Changing a nanobody against a TonB family protein from Sedimenticola selenatireducens

Target sequence, possibly one domain of the protein: MRNLYVTQLLKHIEQFKNYPLPARKRNIEGQVKVSFSLSASGILSGLQVTGGHALLNKATQRALERALPLPPSQVPVEWPIQVSFYLKYSLSM

Starting nanobody: EVQLQASGGGLVQPGGSLRLSCAASGITSRIRLISWYRQAPGKQREVVATIFSGGTEYYQDSVEGRFTISRDMAKNTVYLQMNSLKPEDTAVYFCNAEVRRPGPTEYWGQGTQVTVSS

Co-folded model of the target and the binder:
């Protein structure tokens, strides 16, 4: 149940990922870890965007902002939901 | 149509490592994501890790830091590197692909047994 909803959230969020041009020009690659708690009312709390180069972390934070509001759950889940994942920035993908 | 072949299971001691492979064939360009699931006896099948076509990685809390999902685009193969294995990781592991419409949107591979025991 929860895992189906998390997969839906990540498909949605990934649509807003953009490789920042300054990082692309400098061949900066890496992963960015994202974690947050999501409430039934759609509020994110405890947001952490870490692990990557500063340009990638910032691009990831902007992607999350553009992805709001997150889609509602079509399945019953226990709220709040802890969400954690890694976005990957790779020039050879 | 997509076919998935999972392999790499076995018997290991606690603290050991295994690498599972999920080889995809057929119309693989439609694959949106590949997940590893596991099912222990008497329990519901649960997702372990997922890799999306854009490279996003998701991990179940109990395996984060110990398991790494990855892919080899040239071989159309997804791997699950399992380190620091615990008896609680004992299960049959399955790979699953979600694909774009039209047609069936989900495909399963055969299971591969992972047993962690001293």
């Amino acid at each position: 149940m929860r895992n189906l909803y998390v997969t839906q959230l990540l498909k949605h969020i990934e649509q807003f990922k953009n490789y920042p041009l300054p990082a692309r020009k400098r061949n900066i690659e890496g992963q960015v870890k994202v974690s947050f708690s999501l409430s039934a009312s759609g509020i994110l709390s405890g947001l952490q965007v870490t692990g990557g180069h500063a340009l990638l972390n910032k691009a990831t934070q902007r992607a999350l902002e553009r992805a709001l509001p997150l889609p509602p759950s079509q399945v019953p889940v226990e709220w709040p939901i802890q969400v954690s994942f890694y976005l990957k920035y790779s020039l050879s993908m | 149509e997509v076919q998935l072949q999972a392999s790499g299971g076995g018997l290991v001691q606690p603290g050991g490592s295994l690498r599972l492979s999920c080889a995809a064939s057929g119309i693989t360009s439609r694959i949106r994501l590949i997940s590893w699931y596991r099912q222990a006896p008497g329990k519901q099948r649960e997702v372990v890790a997922t890799i999306f076509s854009g490279g996003t990685e998701y991990y179940q809390d109990s395996v984060e830091g110990r398991f790494t999902i990855s892919r080899d685009m040239a071989k159309n193969t997804v791997y699950l590197q399992m380190n620091s294995l615990k008896p609680e990781d004992t299960a049959v592991y399955f790979c699953n692909a979600e694909v774009r419409r039209p047609g069936p949107t989900e495909y399963w591979g055969q299971g591969t047994q992972v047993t962690v025991s001293s």

Numbering is sequential along each chain, with no antibody scheme. The site on the target spans a helical face (N3, T7, L10, K11, E14), strand residues (Q31, K33, and S84 to K88) and the loop residues K17 and M93. The binder meets it with CDR2, parts of CDR1 and CDR3, and some framework. Every structure and outcome here is a computational prediction, not an observation. Each round makes one change to the baseline, the best design up to that point.

1. Q: Would F52Y make the binder better? A: Probably not; it looks far worse. In CDR2, F52 rests against T7, L10, K11 and E14 of the target helix. With tyrosine, no reliable bound structure emerges. The only addition is a hydroxyl, which suggests that this spot has no room, or no partner, for a polar tip on the ring.

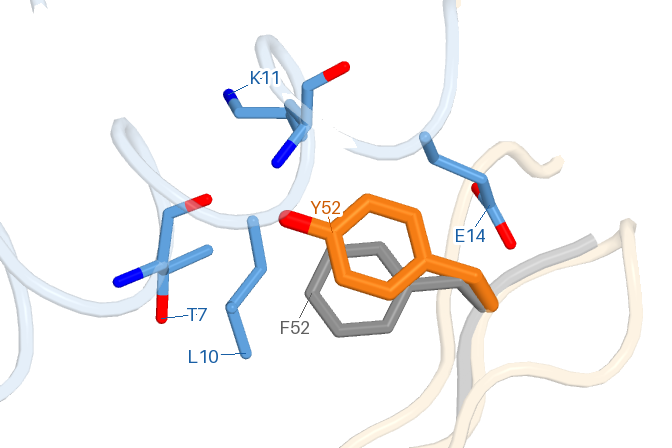
F52Y is overlaid on the baseline pose by target T7, L10, K11 and E14, with the old side chain gray, the new one orange and target residues blue. These views use one predicted model apiece and draw its polar contacts as dashes; the text counts only contacts that most of the models share.

2. Q: Is this binder improved by R32L? A: It appears so, and the change enters the baseline. R32 in CDR1 holds a positive charge close to the target's K11, also positive. Leucine is neutral and makes no lasting contact with the target, so the predicted gain probably comes from relieving repulsion.

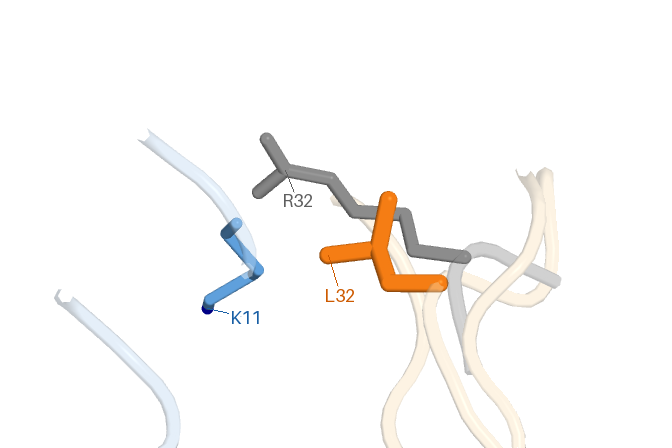
R32L is shown with target K11.

3. Q: Does S53K strengthen the binder's hold on the target? A: Yes, the prediction is for stronger binding, and K53 is kept. Serine and lysine at this CDR2 position both merely graze the target's E14, while the binder's Y58 loses its contact with target V6. These contacts do not explain the gain, though lysine might feel a loose attraction to the negative E14.

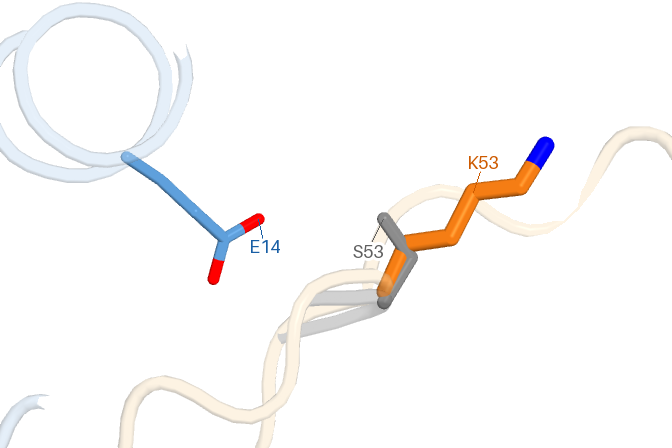
S53K is shown with target E14.

4. Q: I'm worried T56M might wreck binding. Should I be? A: Yes, binding is predicted to worsen, so T56 stays. This CDR2 threonine hydrogen-bonds to the target's E14 through both backbone and side chain, and lies against target F85 and L87. Methionine keeps the backbone bond and those contacts, adding packing on target L10, I13 and E14; the binder's Y58 also reaches L10. But the side-chain bond is gone, and the extra bulk apparently fails to repay it.

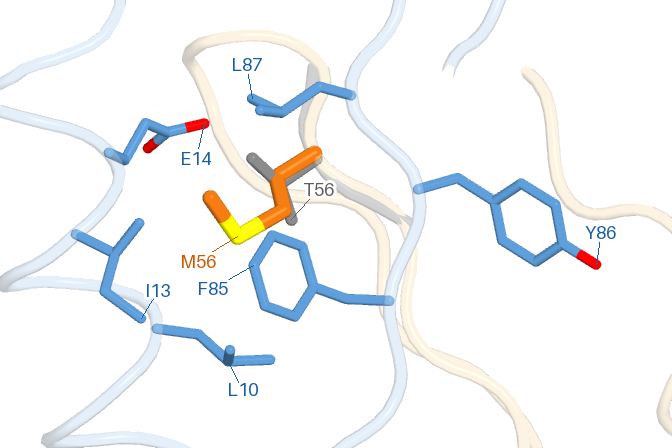
T56M is shown with target L10, I13, E14, F85, Y86 and L87.

5. Q: Is L33F likely to strengthen binding? A: No, it probably weakens it greatly. The binder's L33, in CDR1, only brushes target T7 and K11, whereas phenylalanine presses on T7. Elsewhere, the binder's V47 and Y58 gain contacts with target N3, and Y58 with V6, but its T56 loses target F85. The larger ring may be nudging the binder into a poorer position.

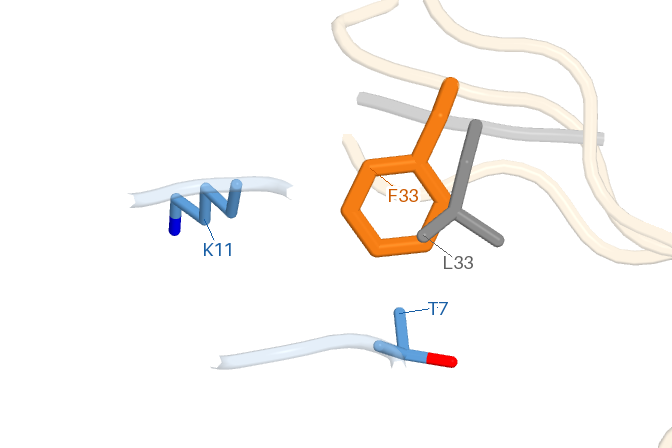
L33F is shown with target T7 and K11.

6. Q: Would E57L make the binder better? A: Probably, yes, and L57 joins K53 and L32 in the baseline. E57 in CDR2 pairs backbone to backbone with the target's strand residue Y86, while its side chain hydrogen-bonds to target Q31. Leucine keeps the pairing, gives up the Q31 bond and packs against Y86. A nonpolar contact with that tyrosine seems worth more than the polar bond it replaces.

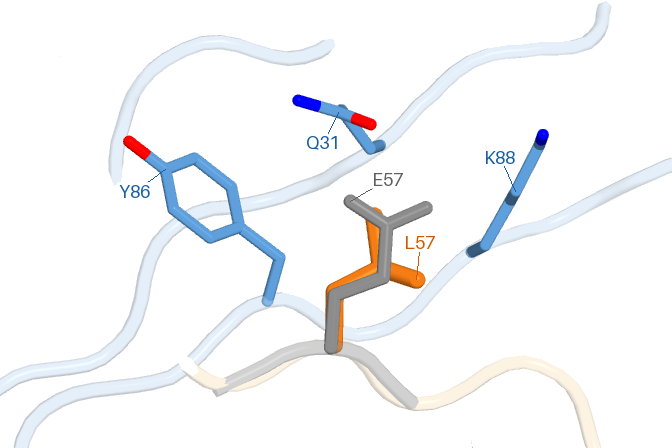
E57L is shown with target Q31, Y86 and K88.

7. Q: Is this binder improved by L57F? A: It appears not; modelled binding worsens. Phenylalanine retains leucine's backbone bond and packing with the target's Y86, and also lies against target Q31. No lost contact accounts for the result. The broad, rigid ring may simply fit less comfortably.

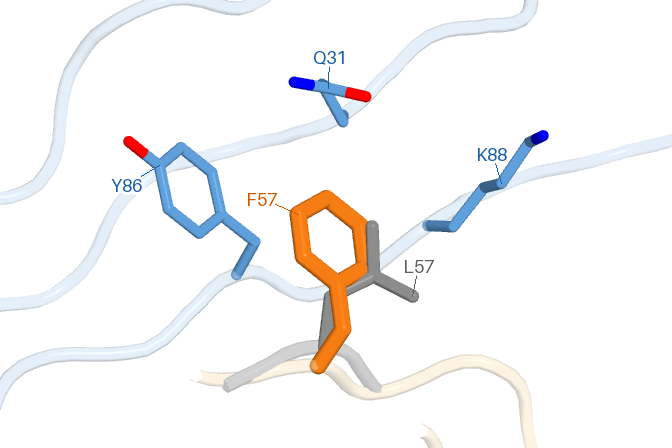
L57F is shown with target Q31, Y86 and K88.

8. Q: Does G55H strengthen the binder's hold on the target? A: No, predicted binding gets much weaker. G55 in CDR2 makes a backbone hydrogen bond to the target's E14, and the histidine variant cannot be placed on the target with confidence. Glycine allows tight turns and close approach, either of which a bulky side chain could spoil.

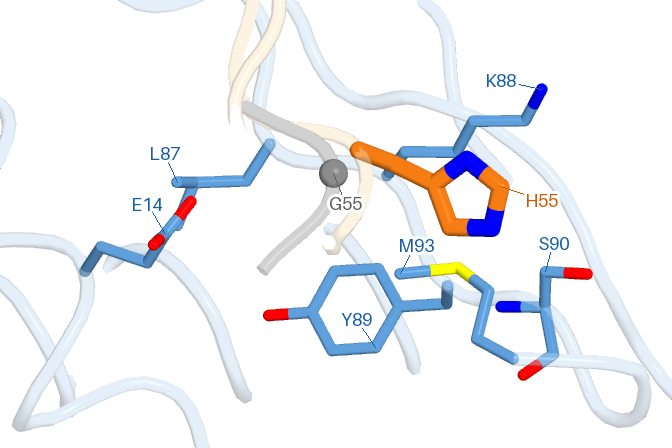
G55H is overlaid on the baseline pose by target E14, L87, K88, Y89, S90 and M93.

9. Q: I'm worried L57A might wreck binding. Should I be? A: Yes, binding is predicted to fall sharply, and the binder's position becomes uncertain. Alanine could in principle still pair its backbone with the target's Y86, but a lone methyl offers little of leucine's packing. The pairing may need support from a longer side chain.

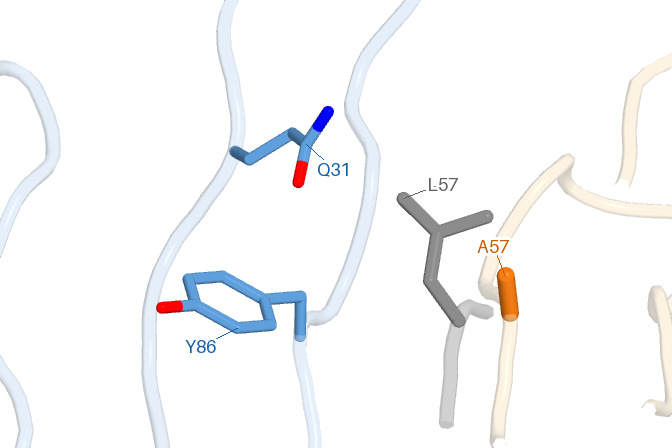
L57A is shown with target Q31 and Y86.

10. Q: Is L57I likely to strengthen binding? A: No, it probably weakens it. The backbone bond to the target's Y86 survives, but the packing on that residue disappears. Isoleucine has the same atoms as leucine and branches nearer the backbone, so shape seems to matter here as well as nonpolar character.

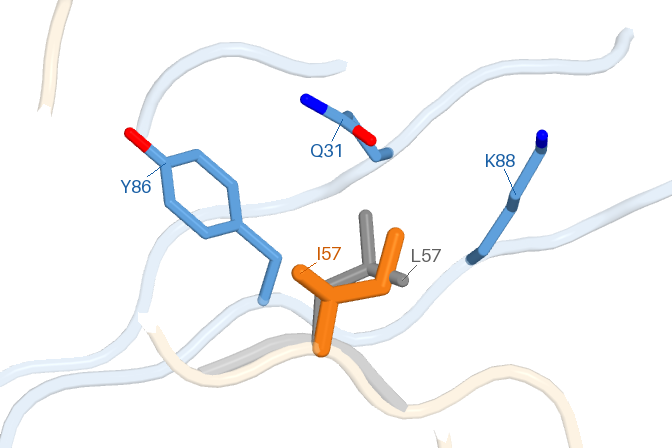
L57I is shown with target Q31, Y86 and K88.

11. Q: Would F52S make the binder better? A: Probably not; it looks much worse. In the current baseline, F52 covers target T7, L10 and K11. Serine gives up all of that for a hydrogen bond to target E14, and the binder's G55 loses its own backbone bond to E14. A small polar group seems a poor substitute for the ring's broad nonpolar surface.

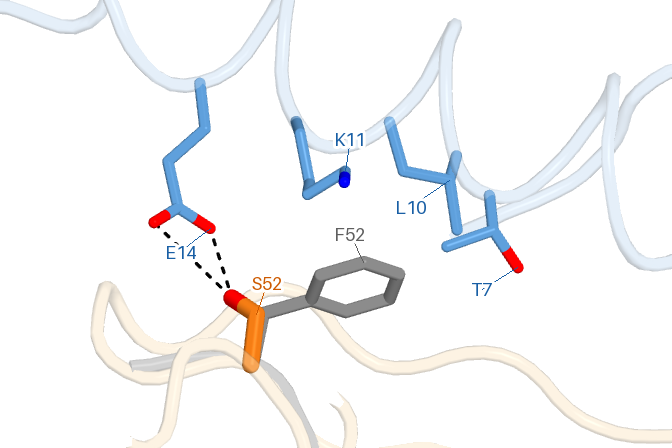
F52S is shown with target T7, L10, K11 and E14.

12. Q: Is this binder improved by F52R? A: It appears not; predicted binding drops steeply, with no dependable pose. Arginine is large, but it puts a flexible, charged chain where the ring lies on target T7, L10 and K11. That charge probably suits neither the nonpolar L10 nor the positive K11.

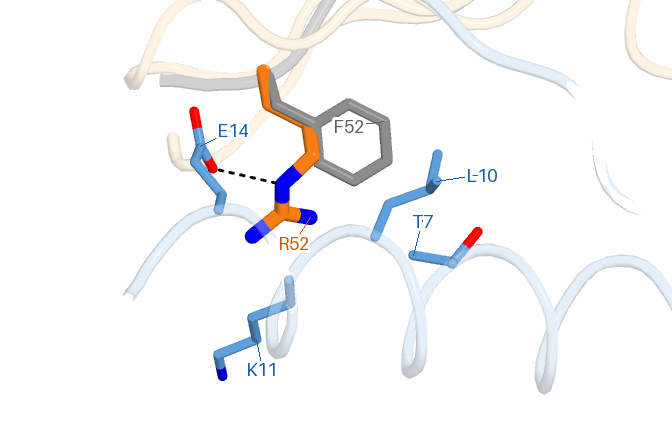
F52R is shown with target T7, L10, K11 and E14.

13. Q: Does T56H strengthen the binder's hold on the target? A: No, computed binding is far weaker, and no convincing complex forms. T56 now nestles against target L10 and L87 while holding E14 through backbone and side chain. Histidine can also make hydrogen bonds, but its ring is probably too big for this gap between helix and strand.

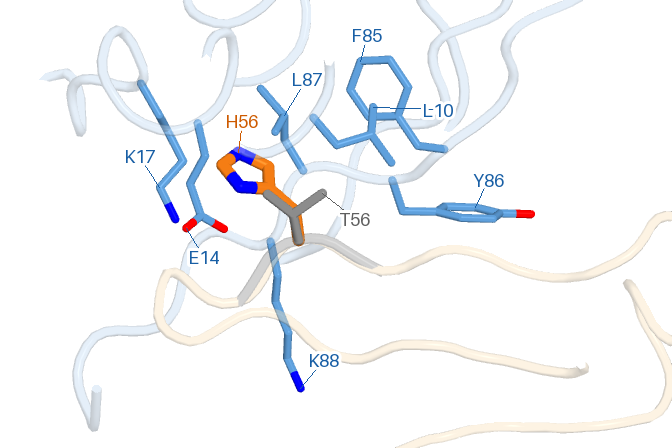
T56H is overlaid on the baseline pose by target L10, E14, K17, F85, Y86, L87 and K88.

14. Q: I'm worried L57P might wreck binding. Should I be? A: Yes, the prediction is far worse and leaves the pose unresolved. L57 both packs on the target's Y86 and bonds to its backbone. Proline has no backbone NH and fits poorly into paired strands, so it likely disrupts both interactions.

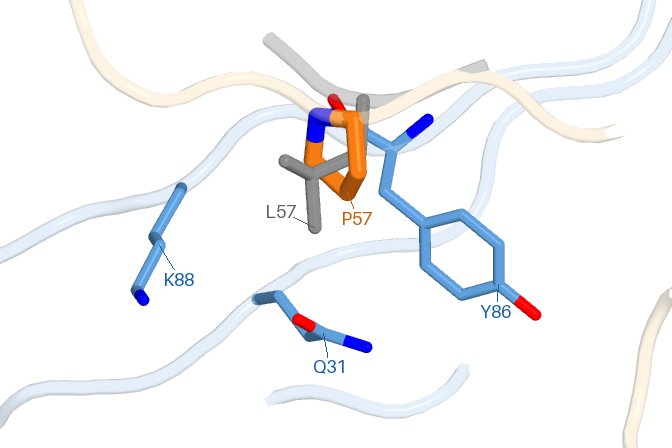
L57P is overlaid on the baseline pose by target Q31, Y86 and K88.

15. Q: Is T56R likely to strengthen binding? A: No, it probably weakens it severely, and the binder finds no clear placement. Arginine could in theory form a salt bridge with the target's E14, but it would have to fit where threonine touches the nonpolar target residues L10 and L87. Together with methionine and histidine, it points to a need for a compact side chain.

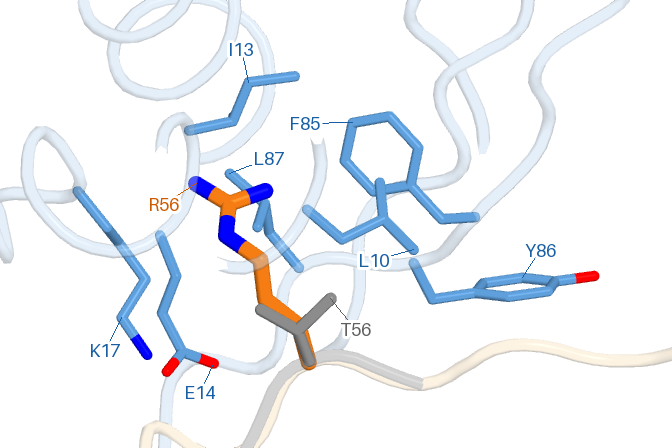
T56R is overlaid on the baseline pose by target L10, I13, E14, K17, F85, Y86 and L87.

16. Q: Would F52W make the binder better? A: Probably not; it looks far worse, with no trustworthy bound arrangement. Tryptophan is aromatic, but its double ring may overfill the space phenylalanine occupies on target T7, L10 and K11. Since tyrosine also fares badly, being aromatic is apparently not enough.

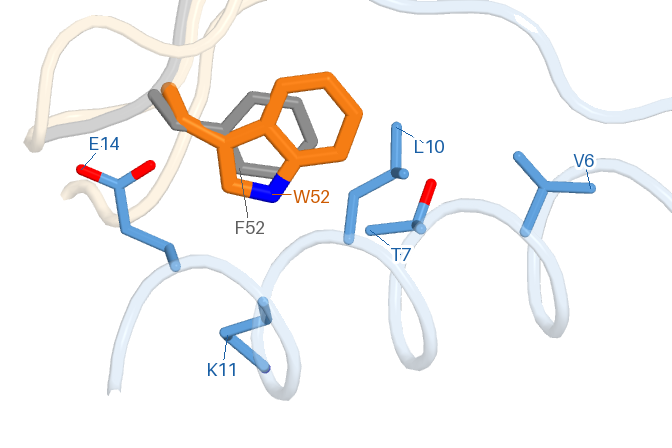
F52W is shown with target V6, T7, L10, K11 and E14.

17. Q: Is this binder improved by E98D? A: It appears not; binding is expected to worsen. E98 in CDR3 forms a salt bridge with the target's K11. Aspartate keeps that bridge, and the binder's L32 gains packing on K11, so the contacts alone do not explain the decline. Being one carbon shorter, aspartate may reach the lysine less easily.

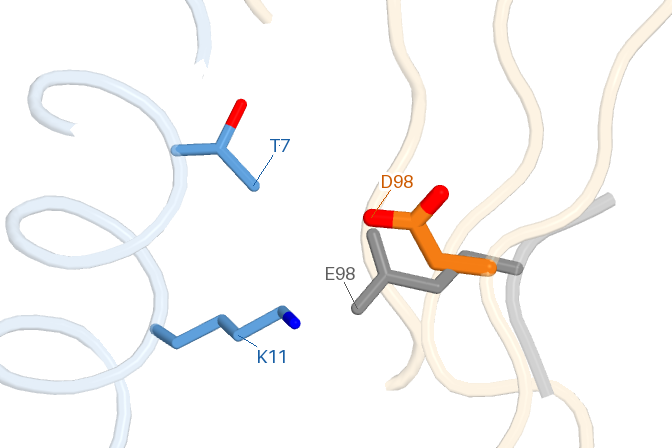
E98D is shown with target T7 and K11.

18. Q: Does G54D strengthen the binder's hold on the target? A: No, predicted binding gets much weaker, and the modelled complex is unreliable. The backbone of G54 in CDR2 hydrogen-bonds to target E14 and K17. Aspartate may distort this turn, and it also brings a negative charge near E14. This variant cannot separate the two effects.

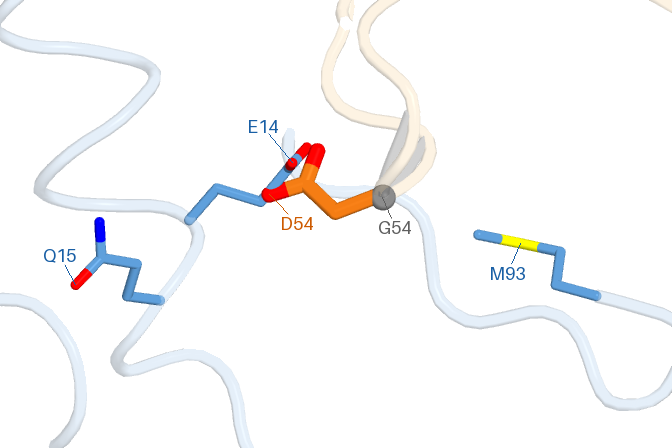
G54D is overlaid on the baseline pose by target E14, Q15 and M93.

19. Q: I'm worried E98N might wreck binding. Should I be? A: Yes, binding is predicted to worsen greatly. The salt bridge to the target's K11 dwindles to a faint touch, and new packing between the binder's M73 and target M93 does not rescue it. Asparagine is about the size of aspartate, which costs less here, so the negative charge seems to be what matters most.

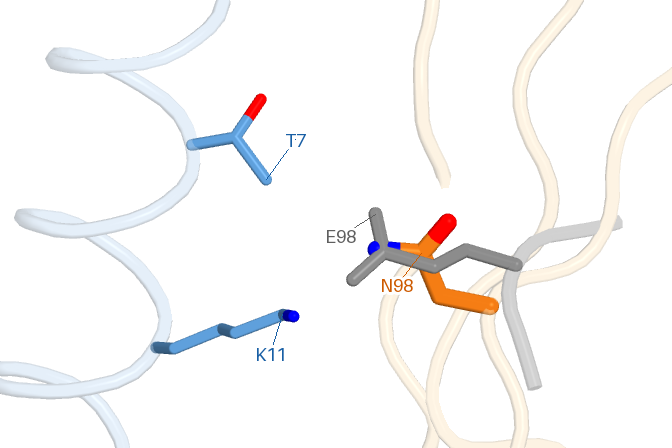
E98N is shown with target T7 and K11.

The best design carries R32L, S53K and E57L. It is predicted to be far better than the starting nanobody, and its interface is modelled with confidence.

Final sequence: EVQLQASGGGLVQPGGSLRLSCAASGITSRILLISWYRQAPGKQREVVATIFKGGTLYYQDSVEGRFTISRDMAKNTVYLQMNSLKPEDTAVYFCNAEVRRPGPTEYWGQGTQVTVSS

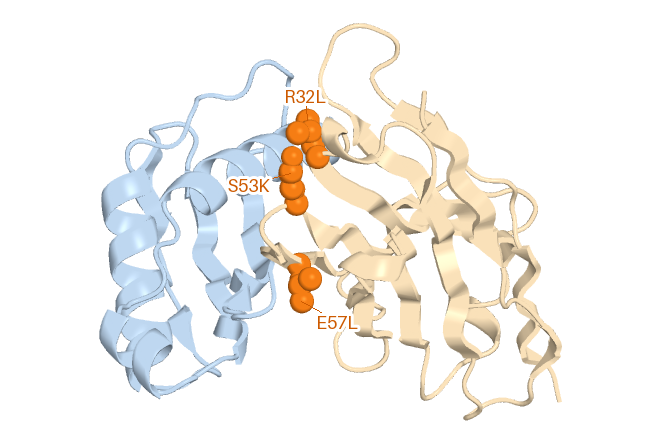
The whole final complex is shown with the target pale blue, the binder pale orange and the side chains that differ from the start as orange spheres.

So what does this target want from a binder? The predictions favor a CDR2 that grips both helix and strand. On the helix side, they favor phenylalanine at binder position 52, covering target T7, L10 and K11, and glycines at 54 and 55, whose backbones bond to target E14 and, for G54, K17. Binder position 56 does best with a compact threonine that bonds to target E14 while touching L10 and L87. On the strand side, binder position 57 does best with leucine, which both pairs with and packs on target Y86. The binder's Y59 and E64 also meet Y86, and E64 forms a salt bridge with target K33, though neither is changed in any round.

Around the target's K11, the predictions favor a negative side chain with glutamate's reach at binder position 98, and neutral leucine over arginine at 32. Lysine is preferred to serine at 53, for reasons the contacts leave unclear. The changes to avoid are larger or more polar replacements at 52, extra bulk at the binder's 33 and 56, side chains on the two glycines, a shorter or uncharged residue at 98, and a tiny, aromatic, beta-branched or proline residue at 57. Added contacts alone are a poor guide, since several variants gain them and are still predicted to bind less well.